# Designing a minibinder against a phage Fe2OG dioxygenase domain

The target is an Fe2OG dioxygenase domain-containing protein from Caudoviricetes sp.

Target sequence: MFPYSKVYGNAIPENMCKNIIYMFEMHPEEQEQRDIGGIVRFTEVNINKSNIWEPLVKNMLEICADYLTTYRKEFKIVDEQFPKKYGLEQIRIKKYLPNDFDEFKMHVDADDVDSSKRMVSYLFYLNDVEEGGETTFGVNEDWRIKPKQGNLLMFPPLWIFPHRGRKPISGPKYIMTTYINYV

Starting binder: MKIIKTPESSYKFLTAEERKELYMALSRAFFSLEDAEFSVKRDDFKLVVKAEVDEDNEVTIFEKD

Modelled complex:
């Protein structure tokens, strides 16, 4: 069991998920291939880098704020436990192809000085993946989350929350990620 | 969402600024749920793209000659 970790259903409407994916594929010139030492392989877009995405960034700021309120209520996180100043990290859309290579091997989200400011991780699933593509937690992968369109996974980015993104098999996996950062 | 795909060849004739304007119009329809239009006309090229949002927040994209 992983404390302070929760999957919320229907955090993003189905049509919005589809629209995000469509816009991602329309903009191949903004896409960056990430391939770091066989640990990380996927294609990403940073939606804060272009005015094209500004309406989505505004929507996501509201959605993330609303779910932070829900998350804090559920886990009884009082004001004294939470920073007075915090912000949302730049938002990234990530595509994993079912090509037997794209994955994110076991890692933690706050793993160095620059990322140590991350307090809460947000992982939005933009589409269903029927086979493969699970997010798994723990070195034994005891907790497995199946990608479901519109679902939101929130969890602490701490070193005690190792996780991986398994290779999608039945089709591509699209996610959108961000973090609450100390500022 | 119902998308009538624009032929890829039409989009490749747009300048970088024209493509950006098209994408901003589509973004307004997709994420602000507002009808939007993009148009360009040059001596050798014309493109009109409309994005219409219905009562169920589904976006239909039309390309006009």
């Amino acid at each position: 069991m992983f404390p302070y970790s929760k999957v919320y259903g229907n955090a993003i409407p189905e049509n919005m998920c589809k629209n995000i994916i469509y816009m991602f594929e329309m903009h191949p010139e903004e896409q960056e291939q990430r391939d770091i030492g066989g640990i990380v392989r996927f294609t990403e877009v940073n939606i804060n880098k272009s005015n094209i995405w500004e309406p989505l960034v505004k929507n996501m700021l509201e959605i993330c704020a609303d779910y932070l309120t829900t998350y804090r209520k559920e886990f009884k996180i009082v004001d004294e436990q939470f920073p007075k100043k915090y912000g949302l990290e730049q938002i990234r859309i990530k595509k994993y192809l079912p090509n037997d290579f794209d994955e994110f091997k076991m890692h933690v989200d706050a793993d160095d000085v620059d990322s140590s400011k991350r307090m809460v991780s947000y992982l939005f699933y933009l589409n269903d993946v029927e086979e493969g593509g699970e997010t798994t937690f723990g070195v034994n992968e005891d907790w497995r989350i199946k990608p479901k369109q519109g679902n939101l996974l929130m969890f602490p980015p701490l070193w005690i929350f190792p996780h991986r993104g398994r290779k999608p098999i039945s089709g591509p996996k699209y996610i959108m990620t961000t973090y609450i950062n100390y500022v | 969402m119902k998308i009538i795909k624009t032929p890829e060849s039409s989009y490749k004739f747009l300048t970088a600024e024209e493509r950006k304007e098209l994408y901003m119009a589509l973004s307004r329809a997709f994420f602000s749920l507002e009808d939007a239009e993009f148009s360009v006309k040059r001596d050798d090229f014309k493109l009109v793209v409309k994005a219409e949002v219905d009562e169920d927040n589904e976006v239909t994209i039309f390309e006009k000659d």

All structures and binding outcomes here are computed predictions, not measurements.

## Facing the target's helices

Is the binder double swap Tyr11Asn and Phe31Gly favourable for binding?

Result: No, it is predicted to be highly unfavourable. In the starting design, Tyr11 rests on target Met26, while Phe31 lies against a largely hydrophobic patch including target Ile20, Met23, Trp53, Pro55 and Leu56. Without these rings, no reliable pose emerges. Either loss could be responsible.

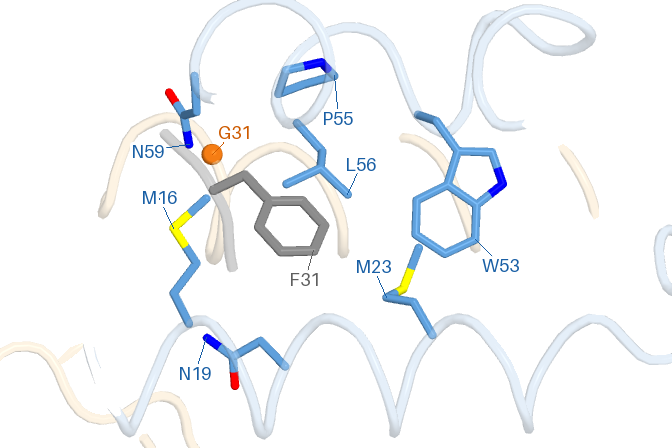
Phe31Gly laid onto the earlier pose near target Met23, Trp53 and Leu56, with the old side chain gray, the new residue orange and target residues blue. In every panel, a dashed line is a polar contact in that particular model; the text counts only contacts that most of the models share.

How do Ile3Lys and Ser27Asp together change binding?

Result: They sharply erode predicted binding. Binder Ile3 packs against target Tyr22, and Ser27 hydrogen-bonds to the backbone of target Ile52. The mutant has no trustworthy placement, perhaps because charges are costly to bury at these sites.

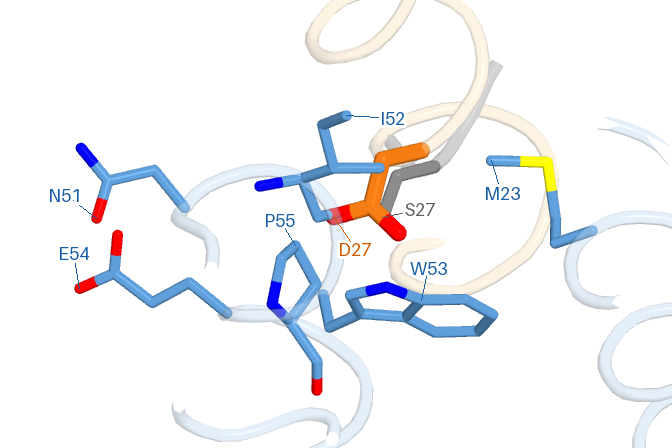
Ser27Asp with target Met23, Ile52, Trp53 and Pro55.

What does Tyr23Phe do to the interaction?

Result: It greatly tightens the modelled interaction, and this mutant becomes the current lead. Tyr23 hydrogen-bonds to the backbone of target Met26 and touches target Met26, His27 and Ile52. Phe23, lacking the hydroxyl, trades the Ile52 contact for target Met23, while binder Arg19 now bonds to the Met26 backbone. A few contacts elsewhere lapse, but the nonpolar ring plausibly settles better here while arginine satisfies the backbone.

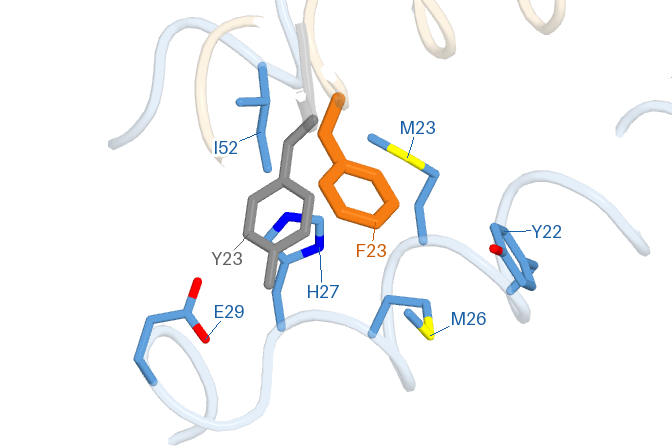
Tyr23Phe with target Met23, Met26, His27 and Ile52.

## Along the binder's second helix

Is Arg19Phe with Lys20Met a favourable change?

Result: No, the prediction is strongly unfavourable. Besides its backbone bond, binder Arg19 forms a salt bridge with target Glu29, whereas Lys20 only grazes target Asn51 and Ile52. The mutant finds no dependable pose. Phenylalanine can replace neither of arginine's polar bonds, a likely but unisolated cause.

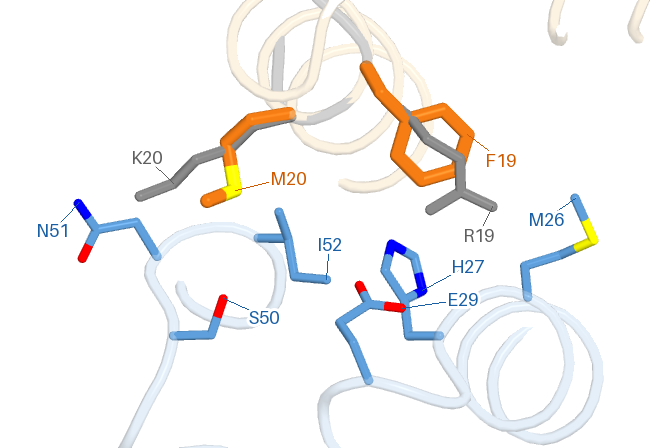
Arg19Phe and Lys20Met laid onto the earlier pose near target Met26, Glu29, Asn51 and Ile52.

How does Met24Lys change binding?

Result: It leaves predicted binding about as is, and the current lead stays. Both side chains lie against target Asn51 and Ile52. Lysine's long carbon stem can probably stand in for methionine while its charge reaches water.

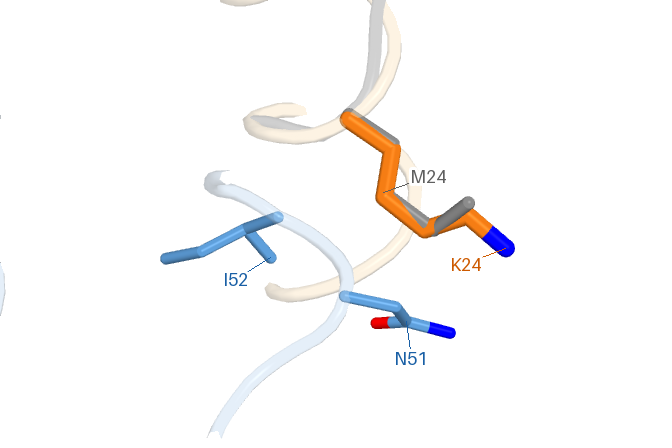
Met24Lys beside target Asn51 and Ile52.

What does Ser27Leu do to the interaction?

Result: It loosens the modelled interaction severely. In the current lead, Ser27 bonds to the target's Ile52 backbone and nestles against target Pro55. With leucine, no convincing complex forms, suggesting that the site needs serine's small size, its hydroxyl or both.

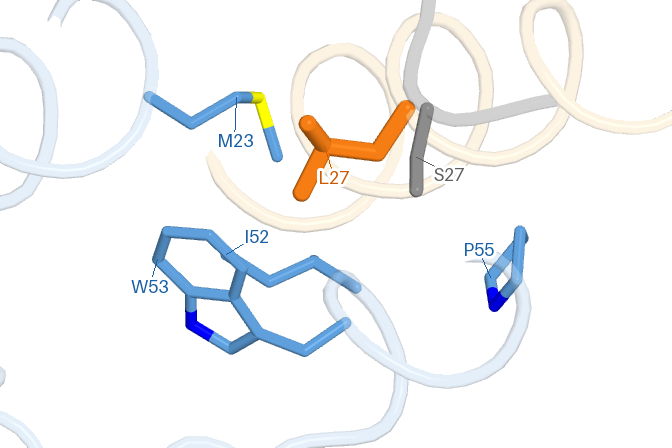
Ser27Leu laid onto the earlier pose near target Met23, Ile52, Trp53 and Pro55.

Is Phe31Leu favourable for binding?

Result: No, it is expected to be very unfavourable. Binder Phe31 covers target Met16, Asn19, Ile20, Met23, Pro55 and Leu56, and its backbone bonds to target Asn59. The mutant cannot be placed with confidence. Leucine is hydrophobic too, but probably fills too little of this broad site.

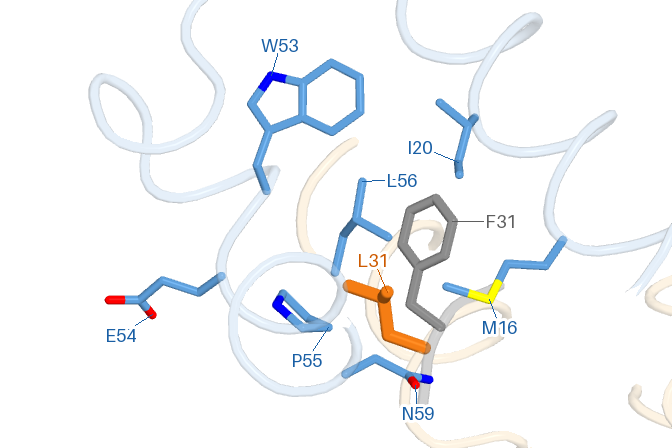
Phe31Leu laid onto the earlier pose near target Met16, Ile20, Pro55 and Leu56.

## Around target Ile52, Asn15 and Met26

How do Lys20Tyr and Glu58Ser change binding?

Result: They erode predicted binding. Tyr20 packs against target Ile52, which lysine only brushes, but Ser58 loses the hydrogen bond that Glu58 makes to target Asn15. The binder also gains contacts with target Met26, Ile52 and Trp53 elsewhere, so extra packing does not guarantee improvement. The lost bond may matter, though neither swap is tested alone.

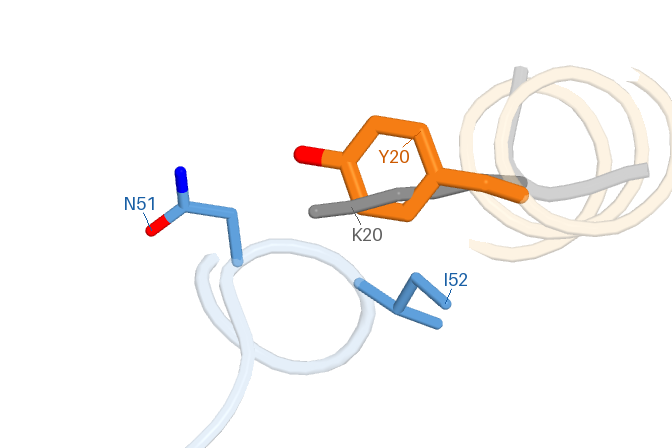
Lys20Tyr beside target Asn51 and Ile52.

What does Phe23Ile do to the interaction?

Result: It greatly loosens the modelled interaction. Ile23 keeps target Met23 and picks up target Ile52, but gives up target Met26 and His27. A shorter, branched side chain apparently cannot span the surface that the flat ring covers.

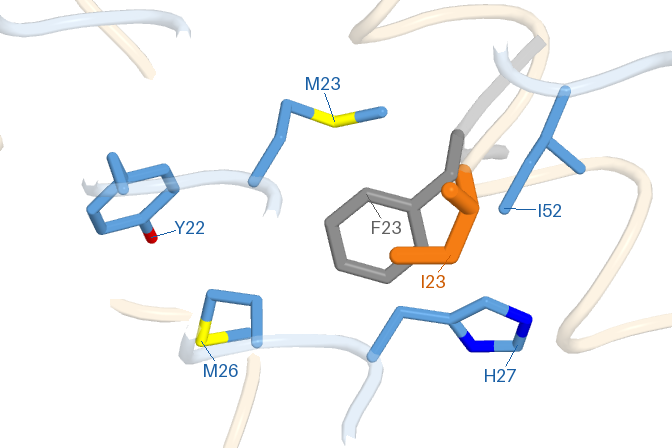
Phe23Ile with target Met23, Met26, His27 and Ile52.

Is Arg19Lys with Glu58Arg a favourable change?

Result: No, it is predicted to be unfavourable. Lys19 preserves both the bond to the target's Met26 backbone and the salt bridge with target Glu29. Arg58 scarcely reaches target Asn15, so that hydrogen bond disappears again. This casts suspicion on position 58 without clearing the lysine.

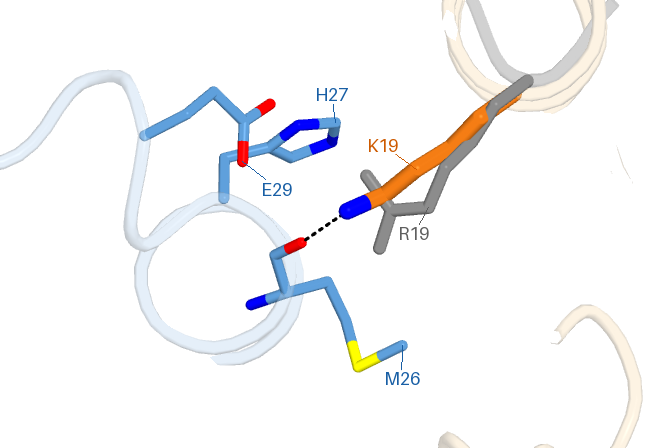
Arg19Lys beside target Met26, His27 and Glu29.

## The N-terminal segment and the second helix

How does Met1Leu change binding?

Result: It leaves expected binding essentially unchanged, and the current lead stands. Binder Met1 leans on target Tyr22, while Leu1 makes no lasting contact, and binder Met24 slips off target Asn51. These contacts seem to contribute little.

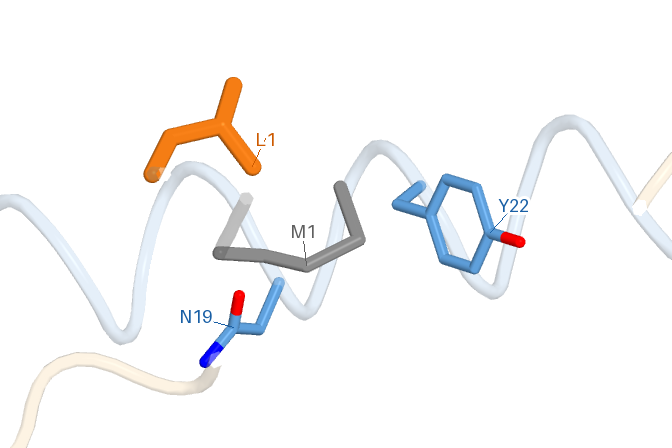
Met1Leu near target Asn19 and Tyr22.

What does Phe31Met do to the interaction?

Result: It drastically loosens the modelled interaction. The ring's packing around target Ile20, Met23 and Leu56 gives way to an uncertain pose. Flexible methionine fares as leucine does, which points to a need for the ring's breadth and rigidity.

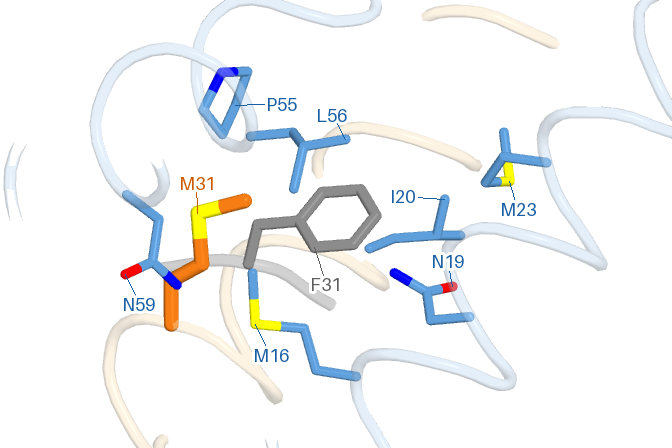
Phe31Met with target Met16, Ile20, Met23, Pro55 and Leu56.

Is Glu8Leu with Arg19Lys favourable for binding?

Result: No, the prediction is unfavourable. Binder Glu8 hydrogen-bonds to target Tyr22, but Leu8 merely skims target Met26. This time Lys19 makes neither of arginine's bonds, although binder Tyr11 takes over the Met26 backbone. Lysine may hold these partners less reliably than arginine's broad guanidinium group, but the loss at position 8 could also explain the decline.

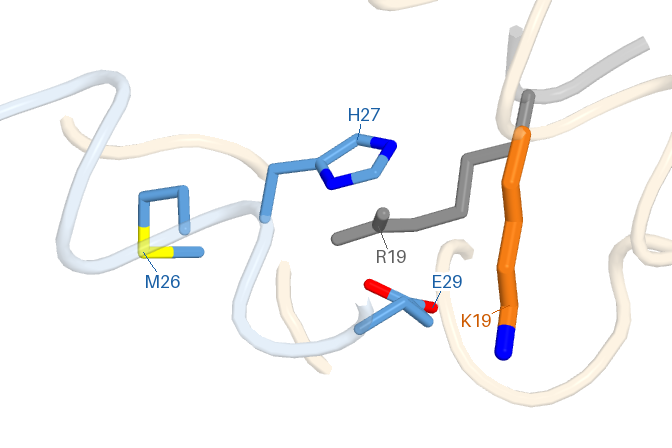
Arg19Lys in this mutant, near target Met26, His27 and Glu29.

How does Ser27Ile change binding?

Result: It heavily erodes predicted binding, leaving no credible pose. Isoleucine's side chain cannot make serine's bond to the target's Ile52 backbone, and probably crowds target Pro55. Like aspartate and leucine, it is larger than serine and lacks its hydroxyl.

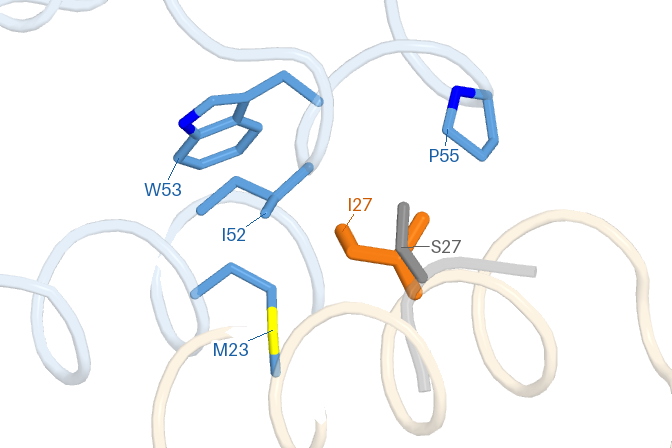
Ser27Ile with target Met23, Ile52, Trp53 and Pro55.

What do Met1Pro and Lys20Thr do to the interaction?

Result: They tighten the modelled interaction, and this mutant becomes the current lead. Pro1 keeps target Tyr22 and adds target Asn19, while Thr20, like lysine, hardly touches target Ile52. Binder Glu8 gains packing against target Tyr22 and Met26, and Phe23 reaches target Ile52, though Met24 leaves target Asn51. Proline's rigid ring may seat the terminus better, but the credit belongs to the pair.

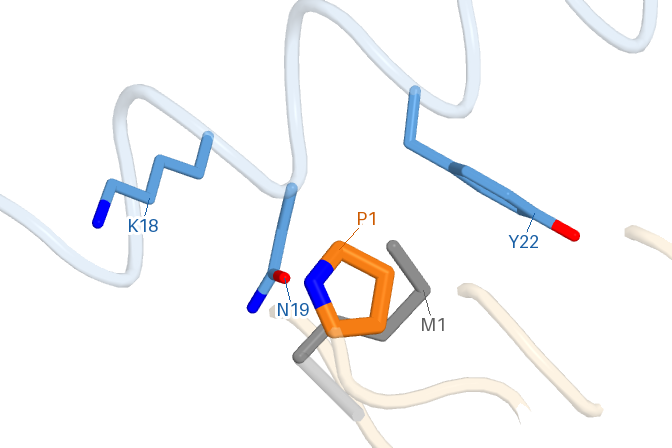
Met1Pro beside target Lys18, Asn19 and Tyr22.

## The whole interface

The best design overall carries Tyr23Phe, Met1Pro and Lys20Thr. It is predicted to bind far better than the starting design, with a confidently modelled interface.

Final binder: PKIIKTPESSYKFLTAEERTELFMALSRAFFSLEDAEFSVKRDDFKLVVKAEVDEDNEVTIFEKD

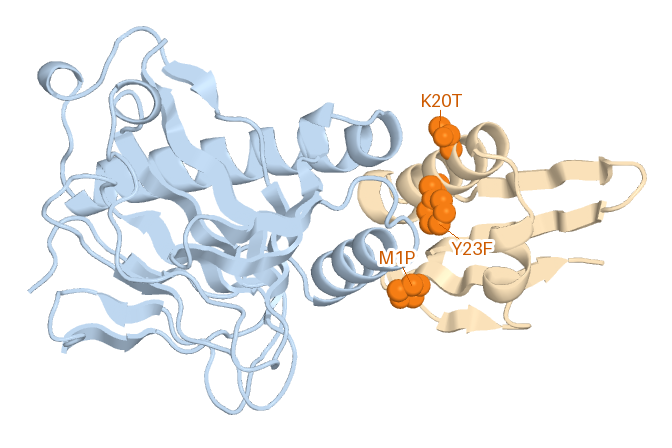
The final complex, with the target pale blue, the binder pale orange and side chains that differ from the start as orange spheres.

So what does this target want? The predictions favour a binder helix with phenylalanine at positions 23 and 31, the first against target Met26, His27 and Ile52, the second over the patch around target Ile20, Met23 and Leu56. Between them belongs a small serine at 27, bonded to the target's Ile52 backbone. Binder Phe30, never varied, adds packing on target Asn19, Tyr22 and Met23.

Around this core, the predictions lean toward keeping Arg19 for target Glu29 and the Met26 backbone, Glu8 and Ile3 for target Tyr22, Tyr11 for target Met26, and Glu58, although all of these are changed only in pairs. Pro1 and Thr20 are favoured together, and position 24 accepts methionine or lysine.

The changes to avoid, by these predictions, are aliphatic substitutes for the rings at 23 and 31, a hydroxyl on the ring at 23, and added bulk at 27.